Editing a minibinder against a PRC-barrel domain-containing protein

The surface this binder covers on its target, a PRC-barrel domain-containing protein, spans strands, loops and short helices, with leucine, valine, methionine and phenylalanine side chains lying among polar neighbours. All structures and binding effects described here are computed, and none is measured.

Target sequence: MMTATFGRELIGLSVVDTRGDILGTVADLMLDLSNGSVGTMVIELGDGLDADLLPWPSEAGLMLLPTEEIDRVGAQIVLNR

Starting 84-residue minibinder: QLILNPNQLRNGKYRFASKPIQNRLLQILGIAFKAKKLSKSELRKRFKEFKRIVREERKKAPFSPEEERIVRVIKKRFEKLISQ

Predicted starting complex, target first:
Amino acid sequence: MMTATFGRELIGLSVVDTRGDILGTVADLMLDLSNGSVGTMVIELGDGLDADLLPWPSEAGLMLLPTEEIDRVGAQIVLNR
Amino acid sequence: QLILNPNQLRNGKYRFASKPIQNRLLQILGIAFKAKKLSKSELRKRFKEFKRIVREERKKAPFSPEEERIVRVIKKRFEKLISQ
Repeated sequence: MMTATFGRELIGLSVVDTRGDILGTVADLMLDLSNGSVGTMVIELGDGLDADLLPWPSEAGLMLLPTEEIDRVGAQIVLNR
Repeated sequence: QLILNPNQLRNGKYRFASKPIQNRLLQILGIAFKAKKLSKSELRKRFKEFKRIVREERKKAPFSPEEERIVRVIKKRFEKLISQ
């Protein structure tokens, strides 16, 4: 069975930049009901991060990360930058 | 600063962690994740697995209308990607 729990395995993973600095953790996935794509990941930002300095939209410690920004998925979500 | 807005959530976006259906449909989300990057052969394998999971979940309990909409939208995306 291909990744029966893949979506659940994403929730809670750390999100890191190319230097290994932790930006936050995966809080949710977003399905676009108009086209059926999972194109956005909701990130709970880490303590002490200033959301205003990040390039992606955010509210109340939640950041909307386009999945195109992800380089790879493993023990952590690693960004392209 | 962009604000998450209930209208955005109603106007075409669905967040799974805030809904009680997460466990039933999270498999389907994982199958659909980054599907546009896959070859036709990989898409067909994932679509077969998607259909199998949906059939098994329906045997356990009926889907709500919201769950049926989610299944339908993902099904249509696979069909479009395979036909391109």

Each mutant is made from, and compared with, the working design, meaning the best one so far.

1. Problem: Binder F78, in helix 3, has no lasting contact with the target. What does F78L do? Solution: It is predicted to boost binding and enters the working design. L78 makes no steady contact either, but the binder shifts, bringing its L9 against target L33 and its F33 against target V38. The smaller side chain may help indirectly, by changing how the binder settles.

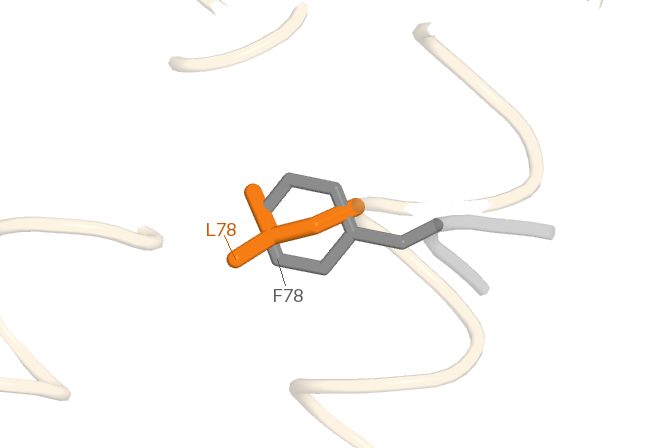
F78L, with the old side chain gray and the new one orange; target residues, blue in close-ups, are too distant to appear here. These views use one predicted model apiece and draw its polar contacts as dashes; the description keeps to bonds found in a majority of the models.

2. Problem: Binder A32, in helix 1, grazes target G36 and V38, while binder R69, in helix 3, grazes target L33. How do A32S and R69F fare together? Solution: The pair is predicted to be severely damaging and is discarded. No reliable bound arrangement emerges, so contacts cannot tell us whether the added hydroxyl or the aromatic ring is responsible.

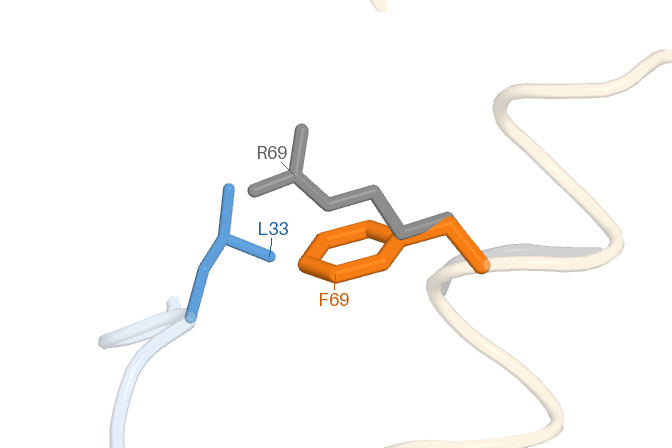
R69F beside target L33, overlaid on the working design's pose.

3. Problem: Binder loop residue G12 shares a backbone hydrogen bond with target L33. Binder F33, in helix 1, nestles among target L10, V38, M41, T67, I70 and V73. What follows from G12S with F33G? Solution: Predicted binding diminishes sharply, and the mutant is dropped. It cannot be placed with confidence. Removing the ring probably empties a largely hydrophobic pocket, although serine might also strain the loop.

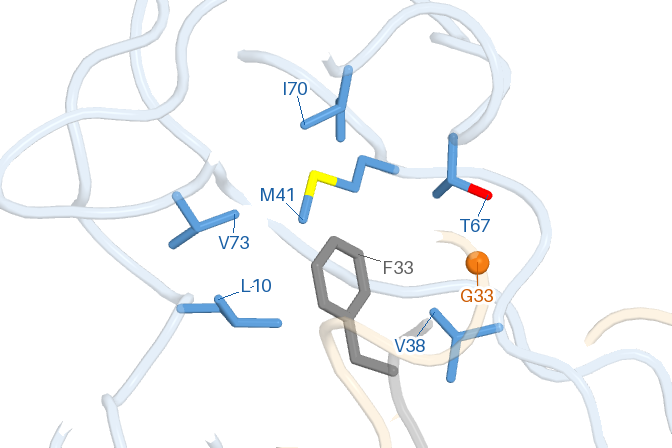
F33G among target L10, V38, M41, T67, I70 and V73, superimposed on the earlier pose.

4. Problem: Binder S18, in a loop, has no steady target partner, and binder R46, in helix 2, rests against target F6. What happens with S18E and R46L? Solution: The mutant is predicted to be advantageous, and both edits are kept. L46 still meets target F6, and E18 has no steady contact. The pose shifts, costing binder L4 its contact with target L64 and binder K34 its hydrogen bond to the target I70 backbone. Leucine plausibly suits the aromatic ring better than charged arginine, but neither edit is tested alone.

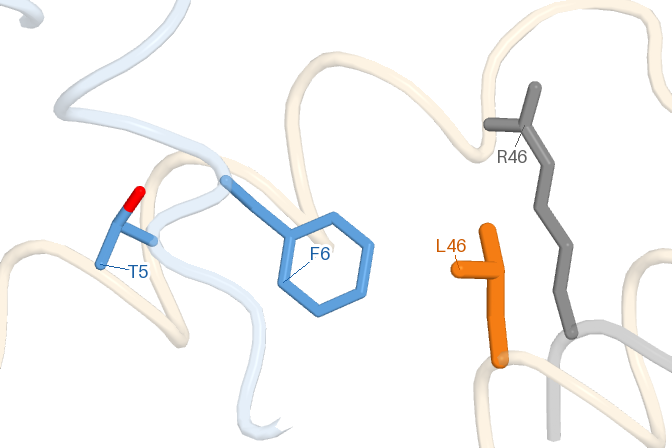
R46L beside target T5 and F6.

5. Problem: Binder loop residue L4 brushes target M30 and V42, and binder E49, in helix 2, brushes target F6. What do L4F and E49M bring? Solution: They are predicted to diminish binding greatly, so neither is retained. Both add hydrophobic surface, yet no convincing complex results, leaving the cause unexplained.

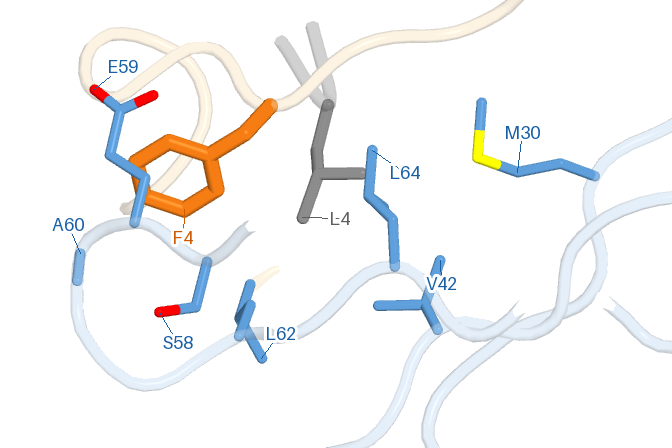
L4F laid onto the earlier pose, near target M30, V42, E59, L62 and L64.

6. Problem: In helix 1, binder I31 lies against target F6, and binder F33 occupies the pocket around target V38 and M41. What is the effect of I31A with F33G? Solution: The prediction is heavy damage, and the working design stands. The binder finds no dependable position. F33G has now fared badly with two different companions, which points toward the missing ring, though trimming I31 may contribute.

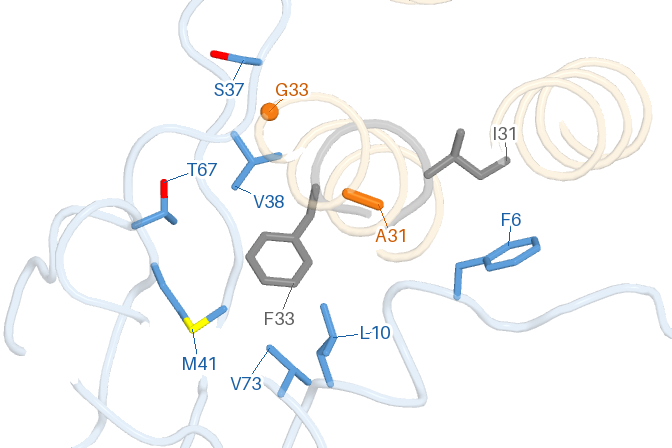
F33G and I31A overlaid on the earlier pose, with target F6, L10, V38, M41, T67 and V73.

7. Problem: Binder loop residue P6 has no persistent target contact, while binder L29, in helix 1, leans on target L31. How does the design respond to P6K and L29V? Solution: Binding is predicted to get a boost, and both edits carry forward. Binder V29 now meets target L29 instead, and K6 has no steady partner. The shorter, branched side chain may fit this strand better, although replacing proline could also relax the loop.

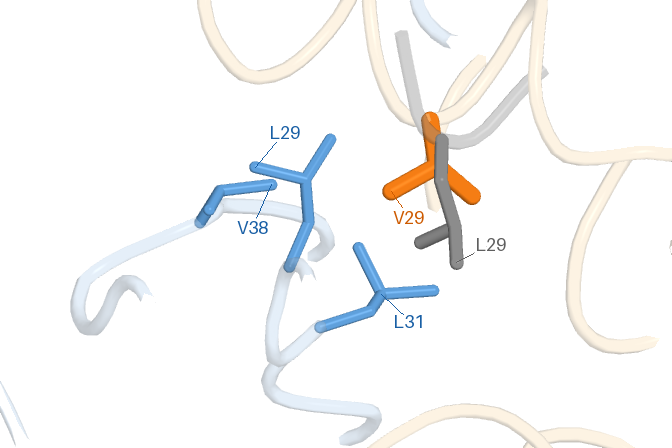
Binder L29V with target L29, L31 and V38.

8. Problem: Binder loop residue Y14 is hydrogen bonded, backbone to backbone, with target L31. Binder R77, in helix 3, lies over target G36. What comes of Y14R and R77S? Solution: This mutant is predicted to be highly damaging and is set aside. S77 keeps the contact and hydrogen bonds to the backbone of target N35 and G36, but the pose shifts and R14 has no steady contact. Binder R69 and V73 also lose their packing against target L33 and G36, respectively. The new hydrogen bonds apparently cannot repay these losses.

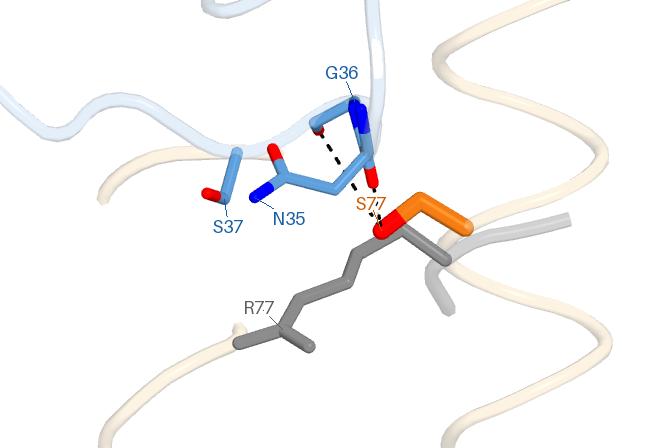
R77S beside target N35, G36 and S37.

9. Problem: Binder V73, in helix 3, sits against target L33 and G36. What does V73F do by itself? Solution: It is predicted to diminish binding drastically, so valine stays. No trustworthy pose is found. The likely reason is crowding, since a helix lying close to a target loop leaves little room for a phenyl ring.

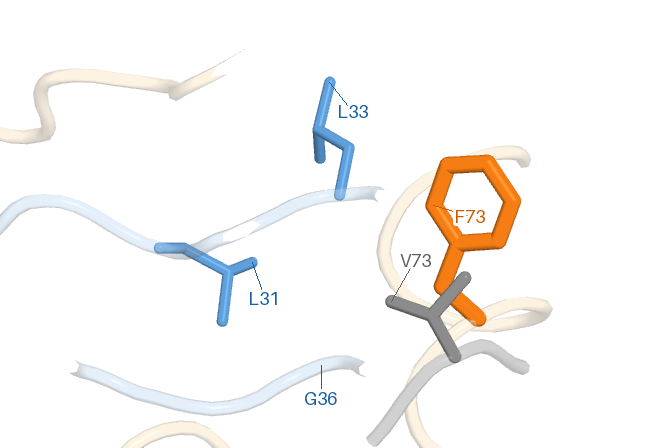
Binder V73F with target L31, L33 and G36.

10. Problem: Binder I70, also in helix 3, contacts target L31. How does I70M compare? Solution: The edit is predicted to be tolerated, with essentially no change, and is not adopted. Methionine reaches the same leucine, suggesting that either hydrophobic shape can serve here.

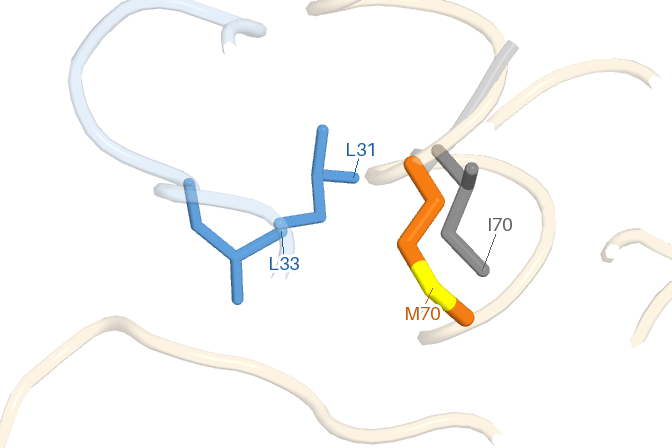
Binder I70M near target L31 and L33.

11. Problem: In helix 1, binder L26 covers target G7 and R8, and binder Q27 meets target F6. What happens with L26Y and Q27Y? Solution: Predicted binding diminishes, and the pair is rejected. Y26 only skims target R8 and I11, while Y27 skims target G7 and R8. The rings may be too bulky to settle where the original side chains fit.

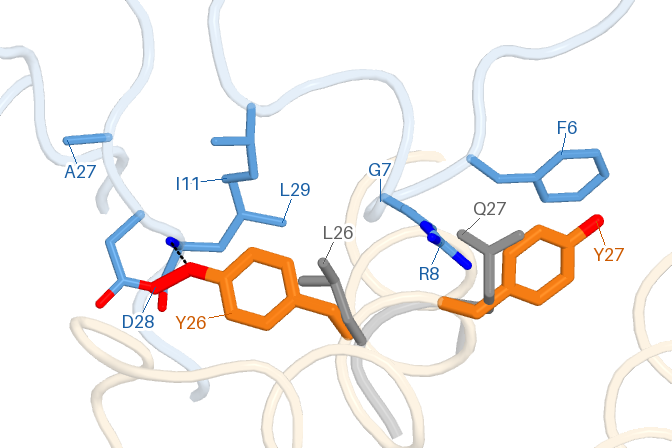
L26Y and Q27Y with target F6, G7, R8, I11 and nearby strand residues.

12. Problem: Binder K34, in helix 1, lightly touches target T5, F6 and L10. What should we expect of K34W? Solution: It is predicted to be damaging, and lysine remains. Tryptophan packs against target M2 and V73 and hydrogen bonds to the target T5 backbone. These added contacts do not explain the result, though accommodating the large ring may carry a cost.

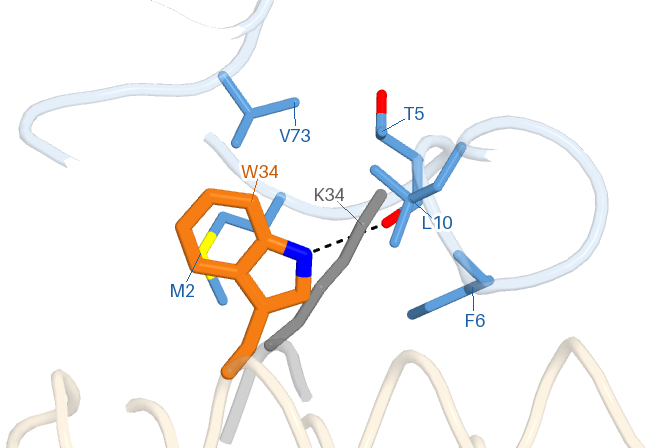
K34W among target M2, T5, F6, L10 and V73.

13. Problem: Binder loop residue R10 lies against target E59 and forms a salt bridge with it, while binder R69 rests on target L33. Where do R10I and R69L lead? Solution: A steep fall in binding is predicted, and both arginines stay. The mutant has no well-defined placement. Isoleucine cannot form the salt bridge, which is one plausible cause. However, both mutants replacing R69 fare badly, so that arginine may matter too.

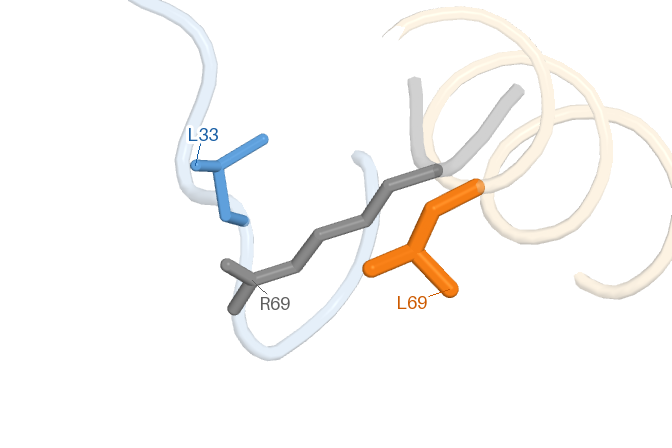
R69L next to target L33, superimposed on the working design's pose.

14. Problem: Binder Q27 touches target F6, and binder F33 fills its largely hydrophobic pocket. How do Q27K and F33L perform? Solution: They are predicted to be strongly damaging and are left behind. K27 still meets target F6. Binder L33 keeps target V38 and T67 but loses target L10, M41, I70 and V73. Leucine seems too small for the pocket, although the added charge of K27 cannot be ruled out as a cause.

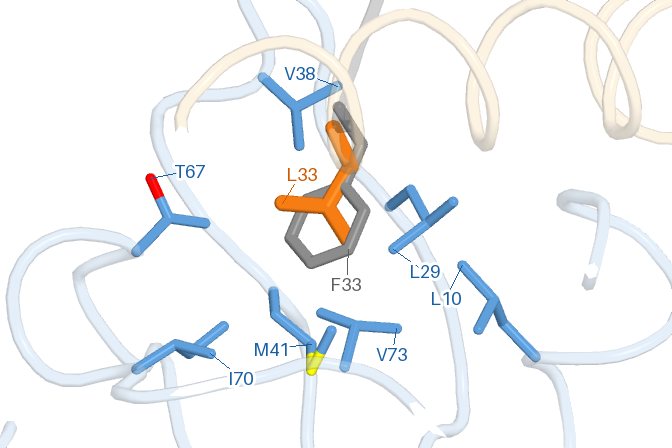
Binder F33L among target L10, L29, V38, M41, T67, I70 and V73.

15. Problem: Binder K37, in helix 1, has no regular target contact, while binder E49 packs against target F6. What results from K37I with E49Y? Solution: The mutant is predicted to diminish binding and is not kept. I37 reaches target V73, Y49 stays on target F6, and binder L26 gains target I11. The contacts do not account for the decline; perhaps the original charges are useful.

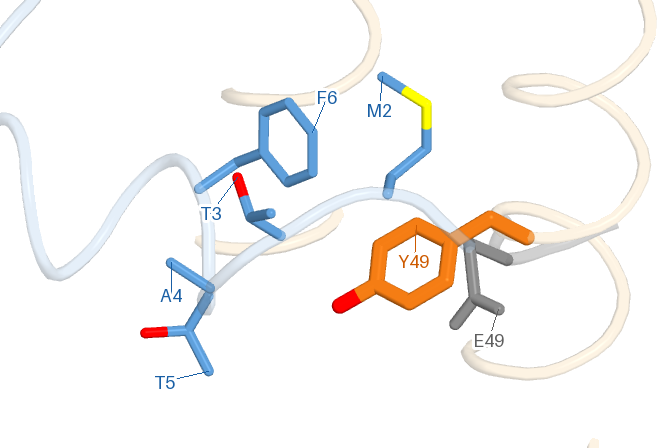
E49Y beside target M2, T3, A4, T5 and F6.

16. Problem: Binder A32 makes glancing contact with target L31, G36 and V38. What does A32T do? Solution: It is predicted to be damaging, so alanine is retained. Threonine hydrogen bonds to the target G36 backbone, and binder L26 gains target I11 and L29, but binder V73 loses target G36. A larger, polar side chain may disturb this close approach, a reading also consistent with the mutant containing A32S.

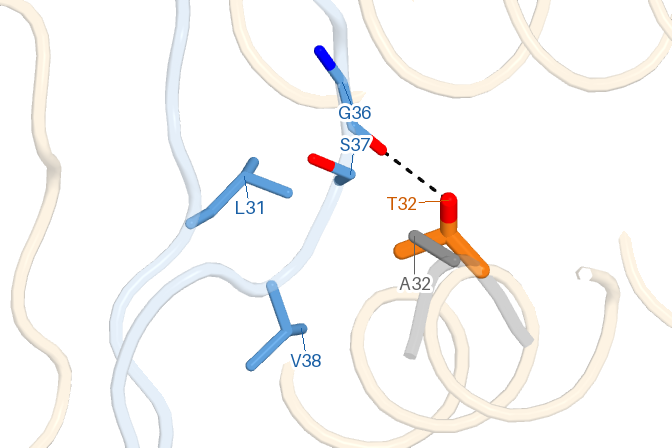
A32T with target L31, G36, S37 and V38.

The best design overall carries P6K, S18E, L29V, R46L and F78L. It is predicted to bind far better than the starting design, with moderate confidence in its modelled interface.

Final sequence: QLILNKNQLRNGKYRFAEKPIQNRLLQIVGIAFKAKKLSKSELRKLFKEFKRIVREERKKAPFSPEEERIVRVIKKRLEKLISQ

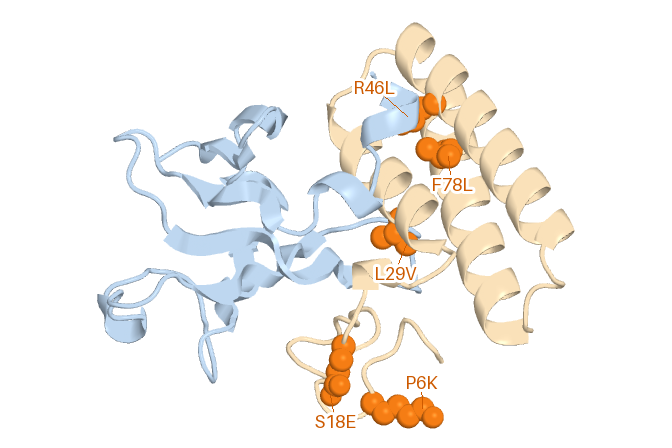
The final complex, with the target pale blue, the binder pale orange and side chains that differ from the start as orange spheres.

What does this target want from a binder? The predictions favor phenylalanine at binder position 33, filling the pocket of target L10, V38, M41, T67, I70 and V73, although that position is never edited alone. They also favor modest hydrophobic side chains: binder V29 on target L29, binder L46 on target M2 and F6, binder I74 and either isoleucine or methionine at 70 on target L31, and compact residues at binder A32 and V73. Leucine at binder 78 appears to help indirectly.

Polar contacts complete the modelled interface. Binder R10 forms a salt bridge with target E59, and hydrogen bonds involving backbone atoms link binder Y14 to target L31, binder F16 to target D28, and binder I21 and N23 to target R8.

The predictions argue against shrinking binder F33, adding a hydroxyl at 32, or putting large rings at 34, 73, or 26 and 27 together. Paired edits also suggest caution in replacing binder R10, Y14 or R69. On this surface, the predictions favor side chains that fit over those that merely add contacts.